Student: A tryptophan near the start of the target chain sits among methionines at the binding site. The target is a DRBM domain-containing protein from Sordariales, and the binder is a 75-residue minibinder.

Target sequence: MAYCRWTDMLKEICRVNNIAEPEYKLFSDRRGGRTAWSSTVYVSGAPYNSRFWYDGQYLQNAREDAAEVALKCIMPVLMCSPASSPSTSSTTPNLGRRY

Starting design: PPPNPSGLSPEEREMEMRIFAIAIEILRLKRISQRLARRGKRKGRRRIYKYAKQAIEVLSKLQAIYSPPIKRAAQ

Co-folded model of the target and the binder:
């Protein structure tokens, strides 16, 4: 319902964090008359490679693989260390908090 | 058929994706809390932030079970 694809989730996490939309590149490797494909997704210039090579009929699976790798690398960082520093000297009670 | 990178069953992969989708929504709430803090709506920000922190703790444990952190960046 909310999300069905890793590529969709990666795009949304980037949007939520004001990061440029992910960019996907496909790479081919031809051996014995067959072509296998991999994908790299770039997030803020950092590359994240699919773990597997896919037949040409599964190009979207290559992109999904790369997106999964990227999201799993990025999510722990985003969850623990947002741009703001919550560990910066505990709450400052003088900021007008009344209750 | 395409490779199954995680080796998880279809049901386990669906649960894994739900966990990450929820984490995205929690980060959205955290960003909303930060914007409300800038507008001086501290009470609303505090409640949203409190629940987001609790949810993040649970989700982090579930993510570690289903998707151990990938130690090597794609570089």

How do they fit together?

Tutor: All structures and binding outcomes here are computed predictions, not measurements. That tryptophan is target Trp6. The binder's first helix lies against it and target Met9, Met75 and Met79. Its second helix meets target Lys72 and Met79, while its proline-rich opening loop rests on target Phe52, Tyr54 and Tyr58.

Student: The first substitution in the binder is p.Glu16Asp. What happens?

Tutor: Glu16, in the first helix, touches target Trp6 and forms a salt bridge with Lys72, near the like-charged Glu68. The variant comes out ahead in the prediction and becomes the working design. Aspartate keeps the bridge and the nearby repulsion but leaves Trp6. The binder shifts, perhaps finding a better seat with the shorter side chain.

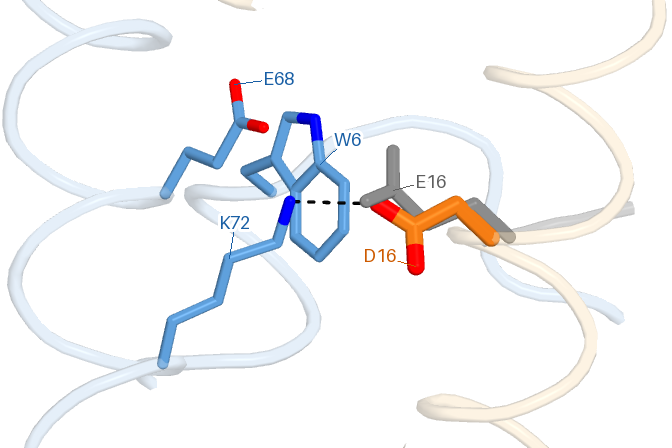
Binder p.Glu16Asp beside target Trp6, Glu68 and Lys72, with the old side chain gray, the new one orange and target residues blue. Each close-up shows one of several predicted models, with close polar atoms joined by dashes; the description keeps to bonds found in a majority of the models.

Student: What about p.Pro3Trp, p.Ala23Trp and p.Arg72Ser together?

Tutor: Binder Pro3 rests on target Phe52 and Tyr54, Ala23 meets target Met79, and Arg72 has no lasting partner. This is a far poorer predicted binder, with no reliable placement. Tryptophan may be too bulky at either position, but no substitution is isolated.

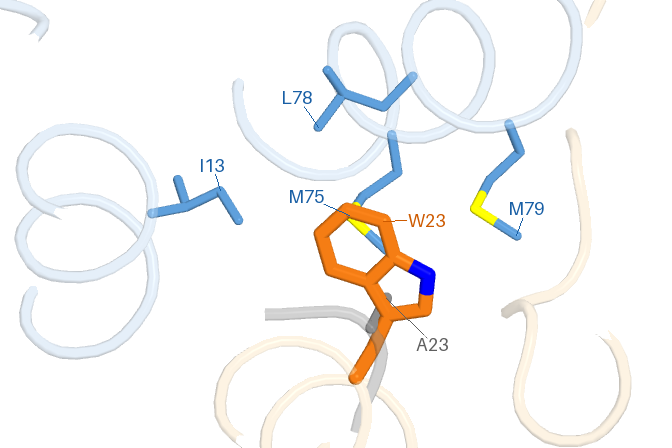
Binder p.Ala23Trp with target Ile13, Met75, Leu78 and Met79.

Student: And p.Phe20Tyr with p.Pro68Leu?

Tutor: Phe20 sits among target Trp6, Leu71, Lys72 and Met75; Pro68, in the second helix, also touches Met75. The pair comes out far ahead in the prediction and is carried forward. Tyr20 keeps those neighbors, Leu68 loses contact, and binder Ser67 and Ile70 gain target Met79 and Met75, respectively. Removing proline may relax the helix, or the added hydroxyl may suit the patch's polar edge.

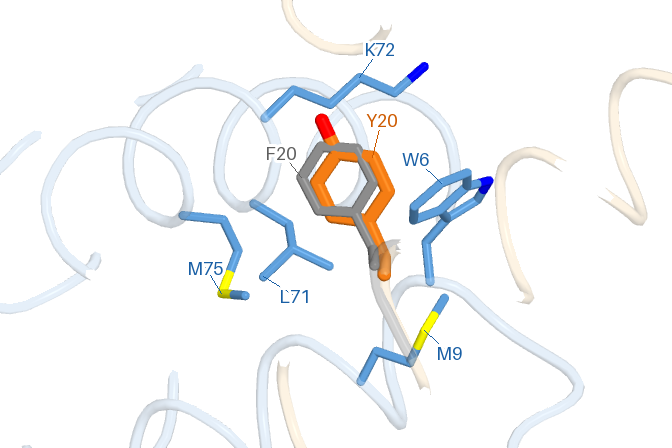
Binder p.Phe20Tyr among target Trp6, Met9, Leu71, Lys72 and Met75.

Student: How do p.Arg28Lys and p.Arg72Lys fare?

Tutor: Arg28, in the first helix, bridges to target Glu12 and touches Val16, close to the target's positive Arg15. Binder Arg72 is free. The pair is predicted to destabilize the complex greatly. Lys28 keeps the same partners, but binder Leu27 loses target Met79, and binder Gln63 loses a hydrogen bond to the target backbone. Preserving charge may not preserve the surrounding fit.

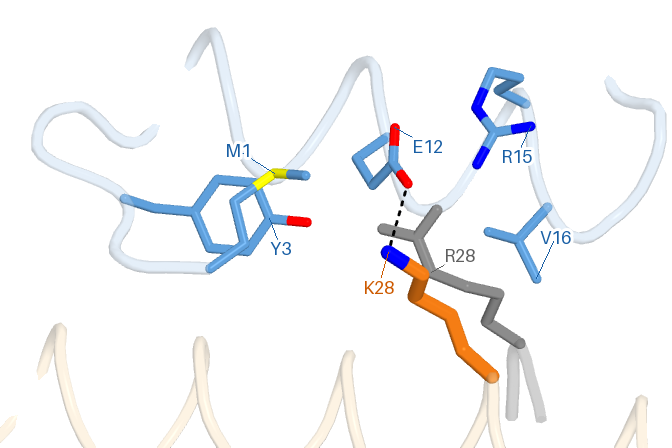
Binder p.Arg28Lys near target Glu12, Arg15 and Val16.

Student: Suppose p.Arg28Lys comes with p.Lys41Tyr instead?

Tutor: Arg28 starts with the same partners, and binder Lys41 has none. This design falls behind in the prediction. Lys28 still bridges to target Glu12 and Tyr41 stays off the interface, so the contacts explain little. Both rounds hint that arginine is preferable, without testing it alone.

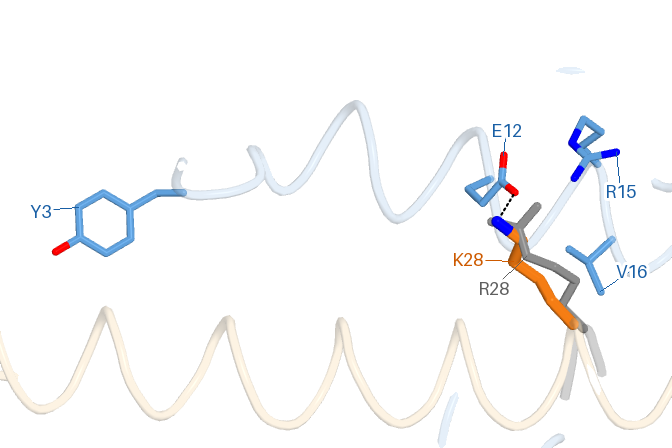
Binder p.Arg28Lys with target Tyr3, Glu12, Arg15 and Val16.

Student: What does p.Lys61Phe do?

Tutor: Lys61, in the second helix, makes no lasting target contact. The result is a much poorer predicted binder. Phe61 makes none either, yet binder Ala23 trades target Met79 for Met75, and binder Ile24 loses target Glu12 and Met75. The new ring may disturb the binder's own helix packing.

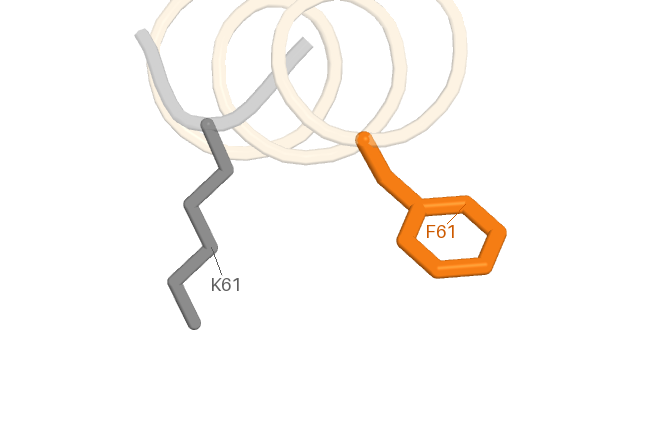
Binder p.Lys61Phe, with the old binder overlaid on the new pose and no target residue close enough to draw.

Student: Next is p.Leu27Trp with p.Arg28His.

Tutor: Leu27 nestles against target Met75, Leu78 and Met79, while Arg28 pairs with target Glu12. The variant comes out far behind in the prediction. Its placement is too uncertain to read, so crowding and a lost charge are only guesses.

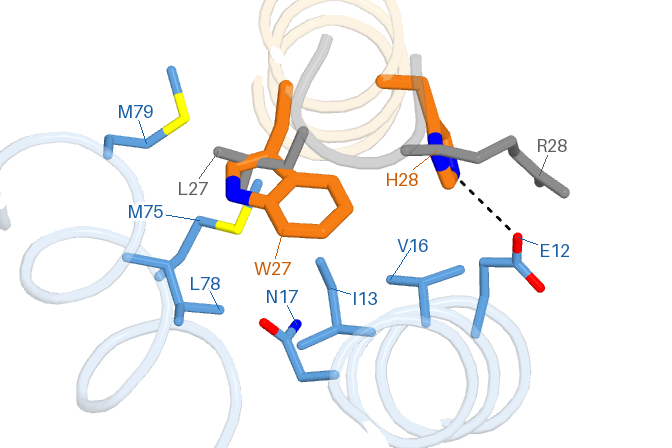
Binder p.Leu27Trp and p.Arg28His with target Glu12, Val16, Met75, Leu78 and Met79.

Student: What of p.Ala23Val, p.Arg28Lys and p.Gln63Asp?

Tutor: Ala23 touches target Met79, Arg28 has its bridge, and Gln63 hydrogen-bonds from the second helix to the backbone of target Leu78 and Met79. The prediction is a strongly destabilized complex. Val23 adds target Met75 and Lys28 keeps the bridge, but Asp63 disengages. Aspartate is shorter and lacks glutamine's hydrogen-bond donor, which plausibly contributes.

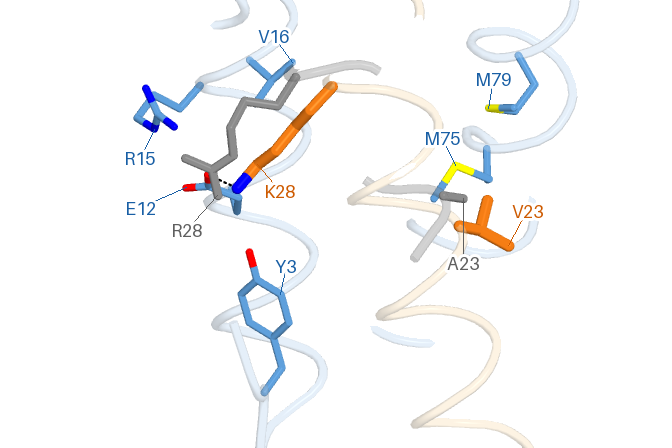
Binder p.Arg28Lys and p.Ala23Val beside target Glu12, Val16, Met75 and Met79.

Student: And p.Ile32Lys, p.Leu36Ala and p.Gly40Ala?

Tutor: All three lie in the first helix without lasting target contacts. They give a better predicted binder, which becomes the working design. The new residues also stay off the target. Elsewhere, binder Ala73 gains a backbone hydrogen bond to target Lys72, while some peripheral contacts vanish. Alanine favors helices more than glycine does, so a steadier helix is one possible reason.

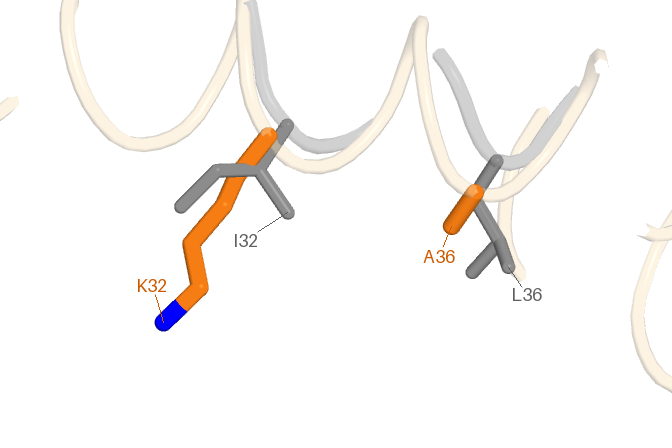
Binder p.Ile32Lys and p.Leu36Ala, with no target residue near enough to draw.

Student: What follows from p.Pro1Leu and p.Arg31Tyr?

Tutor: Pro1 grazes target Tyr58; Arg31 hydrogen-bonds to target Asn17 and the backbone of Val16. The pair comes out behind in the prediction. Leu1 gains a backbone hydrogen bond to Tyr58, but Tyr31 loses the Val16 bond and the opening loop sheds contacts. Either loss could matter.

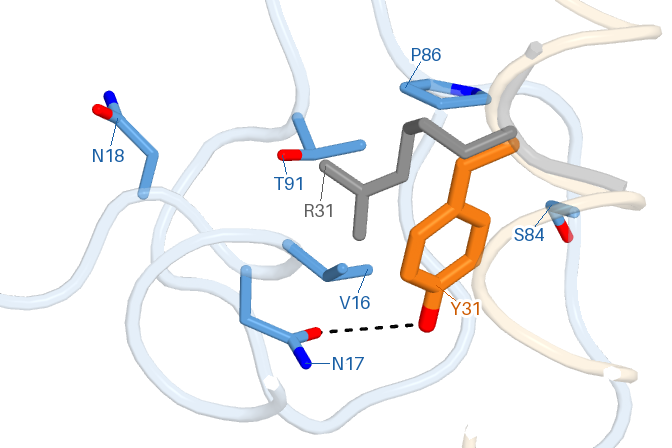
Binder p.Arg31Tyr near target Val16, Asn17 and Asn18.

Student: How about p.Met17Leu alone?

Tutor: Met17 spans target Cys4, Arg5, Trp6 and Met9. The prediction is about level, so the working design stays. Leucine retains only Arg5 and Trp6, suggesting that hydrophobic cover there is enough.

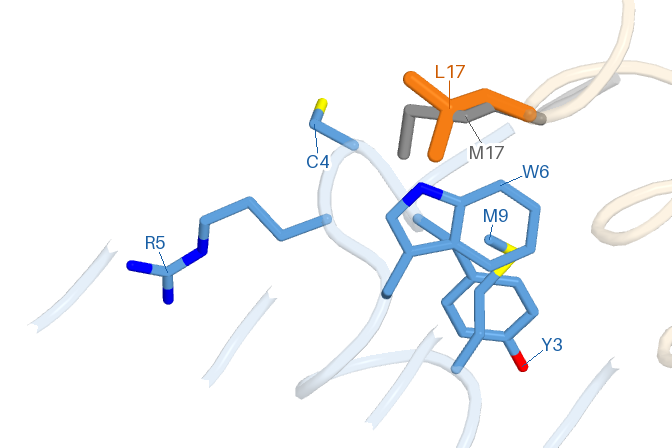
Binder p.Met17Leu beside target Cys4, Arg5, Trp6 and Met9.

Student: Then p.Pro1Phe, p.Lys30Trp and p.Ile70Val?

Tutor: Pro1 and Lys30 just brush target Tyr58 and Ser84, respectively, while Ile70 covers target Met75, Pro76 and Met79. These substitutions are predicted to destabilize the complex greatly. Phe1 is free, Trp30 meets target Ala83, and Val70 keeps only Pro76. Valine may be too short to reach the methionines, though its share is unclear.

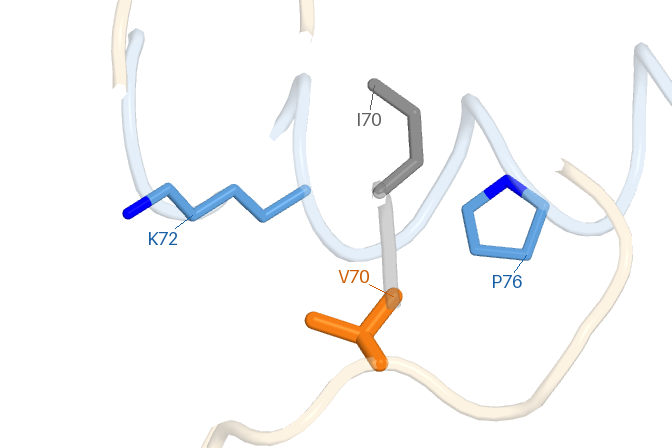
Binder p.Ile70Val with target Lys72 and Pro76, the old binder overlaid on the new pose.

Student: What happens with p.Pro5Tyr, p.Tyr66Val and p.Ala73Trp?

Tutor: Pro5 lies against target Arg51, Phe52 and Asp65, Tyr66 skims target Met79, and Ala73 bonds to target Lys72. A far poorer predicted binder results. Tyr5 now touches target Phe52 and Tyr54, while the other two disengage. Binder Leu27 also loses target Met75 and Met79, so the disturbance seems to reach the central patch.

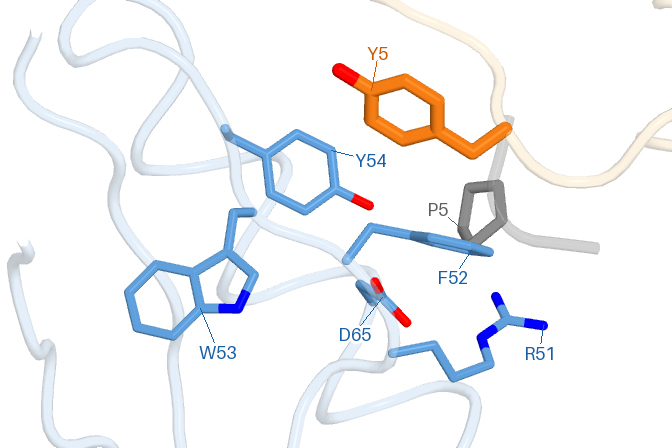
Binder p.Pro5Tyr among target Arg51, Phe52, Tyr54 and Asp65.

Student: And p.Leu27Arg with p.Ile70Asn?

Tutor: Both original residues touch target Met75 and Met79. The prediction puts this design far behind. Arg27 meets target Ile13 and hydrogen-bonds to Asn17 and the Leu78 backbone, while Asn70 loses contact. The new polar bonds apparently cannot replace hydrophobic cover over the methionines.

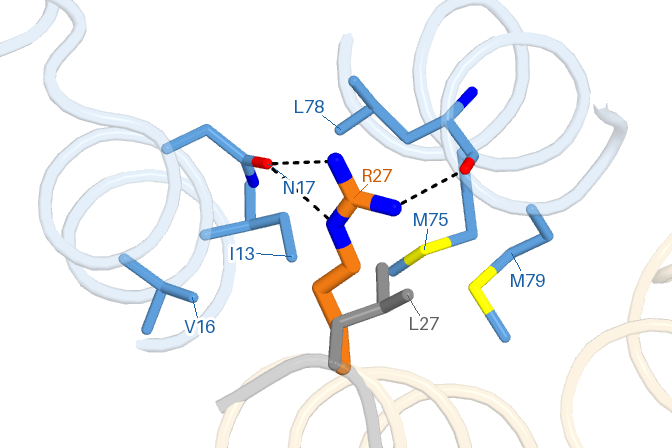
Binder p.Leu27Arg with target Ile13, Asn17, Met75, Leu78 and Met79.

Student: What about p.Pro1Val, p.Pro2Leu and p.Ile24Met?

Tutor: Pro1 grazes target Tyr58, Pro2 touches target Tyr58 and Asn61, and Ile24 sits among target Met9, Glu12, Ile13 and Met75. This is a much poorer predicted binder. Val1 changes little, Leu2 loses Asn61, and Met24 adds target Tyr3. Replacing prolines and a branched side chain may cost more in rigidity than the extra contact repays.

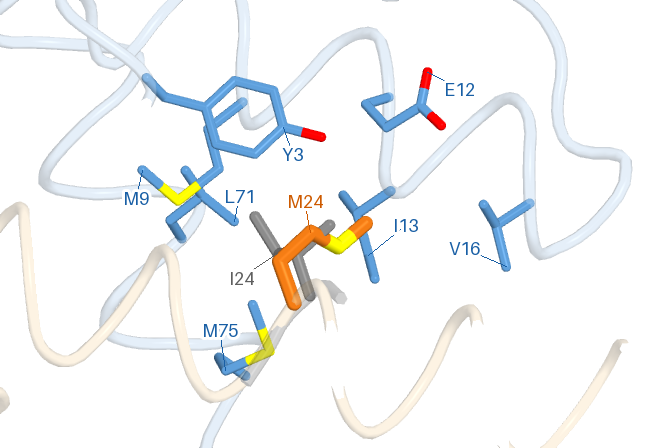
Binder p.Ile24Met amid target Tyr3, Met9, Glu12, Ile13 and Met75.

Student: How do p.Pro2Leu, p.Met17Gln and p.Leu27Asn compare?

Tutor: The old residues touch target Tyr58, Trp6 and Met79, respectively, among others. The variant lands far behind in the prediction, and the binder shifts. Leu2 trades Tyr58 for target Tyr54, Gln17 keeps only target Trp6 and Met9, and Asn27 turns to target Ile13 and Asn17. Lost hydrophobic packing is again a likely contributor.

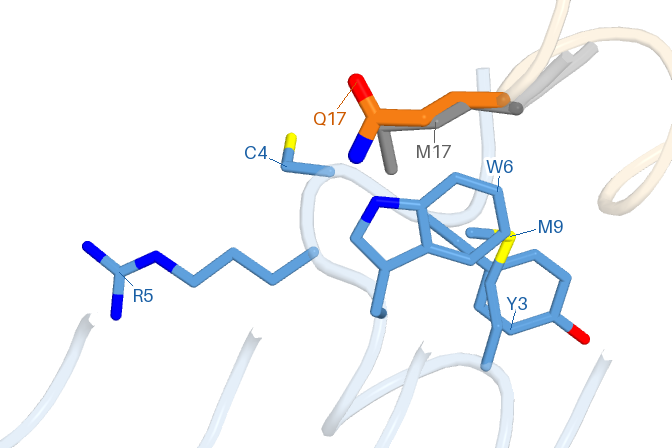
Binder p.Met17Gln near target Cys4, Arg5, Trp6 and Met9.

Student: And p.Met17Tyr with p.Leu27Trp?

Tutor: Met17 covers the target's Trp6 region, and Leu27 covers target Met75, Leu78 and Met79. The pair is predicted to destabilize the complex severely. Tyr17 loses target Cys4; Trp27 loses Met75 but adds target Ile13, Val16 and Asn17. Binder Asp16, Ala23 and Ile24 all lose contacts, suggesting that the rings displace their neighbors.

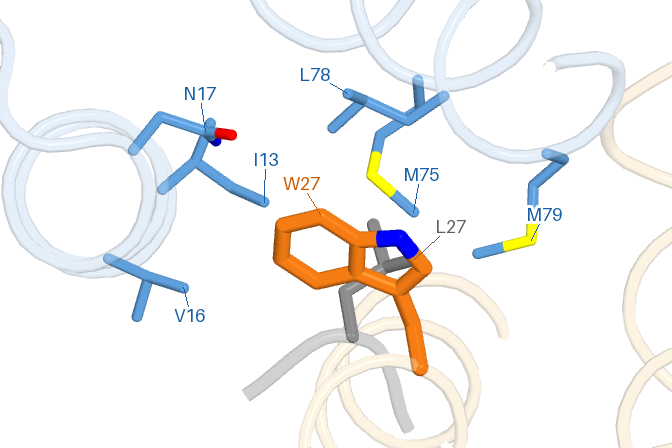
Binder p.Leu27Trp with target Ile13, Val16, Asn17, Met75, Leu78 and Met79.

Student: What do p.Pro1Met, p.Tyr20Leu and p.Ala73Gly give?

Tutor: Pro1 skims target Tyr58, Tyr20 lies among target Trp6, Met9, Leu71, Lys72 and Met75, and Ala73 bonds to Lys72. They give a far poorer predicted binder. Leu20 no longer reaches Met9, and binder Met1 and Gly73 make no lasting contact. Leucine may fill the site less well than a ring, and glycine may loosen the helix end.

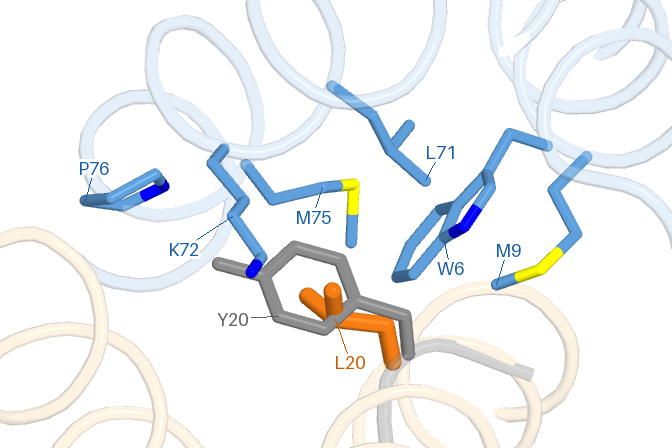
Binder p.Tyr20Leu among target Trp6, Met9, Leu71, Lys72 and Met75.

Student: What about p.Pro1Val with p.Arg28Gln?

Tutor: Pro1 brushes target Tyr58, and in this working design Arg28 touches only target Val16. The pair comes out behind in the prediction. Val1 gains a backbone hydrogen bond to Tyr58, and Gln28 keeps Val16 and bonds to target Glu12, but binder Ala73 loses its bond to target Lys72. Removing positive charge near Glu12 might contribute; the contacts do not settle it.

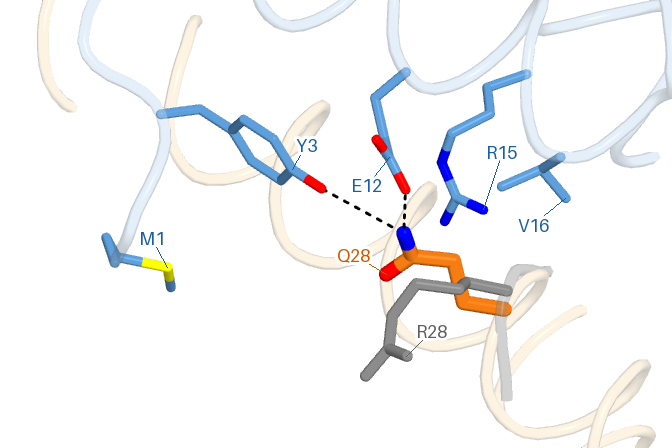
Binder p.Arg28Gln beside target Glu12, Arg15 and Val16.

Student: Which design is best overall?

Tutor: The working design from round nine, a far better predicted binder than the start, with a confidently modelled interface. It carries p.Glu16Asp, p.Phe20Tyr, p.Ile32Lys, p.Leu36Ala, p.Gly40Ala and p.Pro68Leu.

Final design: PPPNPSGLSPEEREMDMRIYAIAIEILRLKRKSQRAARRAKRKGRRRIYKYAKQAIEVLSKLQAIYSLPIKRAAQ

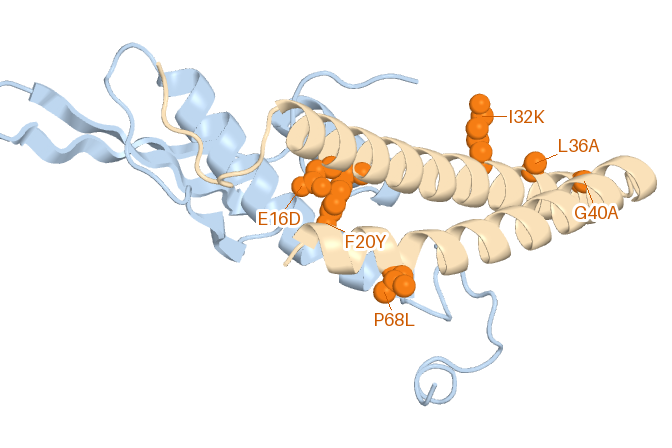
The whole final complex, with the target pale blue, the binder pale orange and side chains that differ from the start as orange spheres.

Student: So what does this target want from a binder?

Tutor: The predictions favor closely fitted hydrophobic cover over target Trp6, Met9, Met75 and Met79. On the binder, that means an aromatic ring at 20, methionine or leucine at 17, a small Ala23, and aliphatic Ile24, Leu27 and Ile70. Around that patch, they favor binder Asp16 pairing with target Lys72, Arg28 and Arg31 beside target Val16, and Gln63 bonding to the target backbone. They also favor keeping the opening prolines against the target's aromatic residues.

Designs with tryptophan or polar residues at 27, larger residues at 23, or valine or asparagine at 70 all fall far behind in the predictions, although these substitutions always come with others. Positions outside the interface count too: phenylalanine at 61 is strongly disfavored, while the combined changes at 32, 36 and 40 are favored.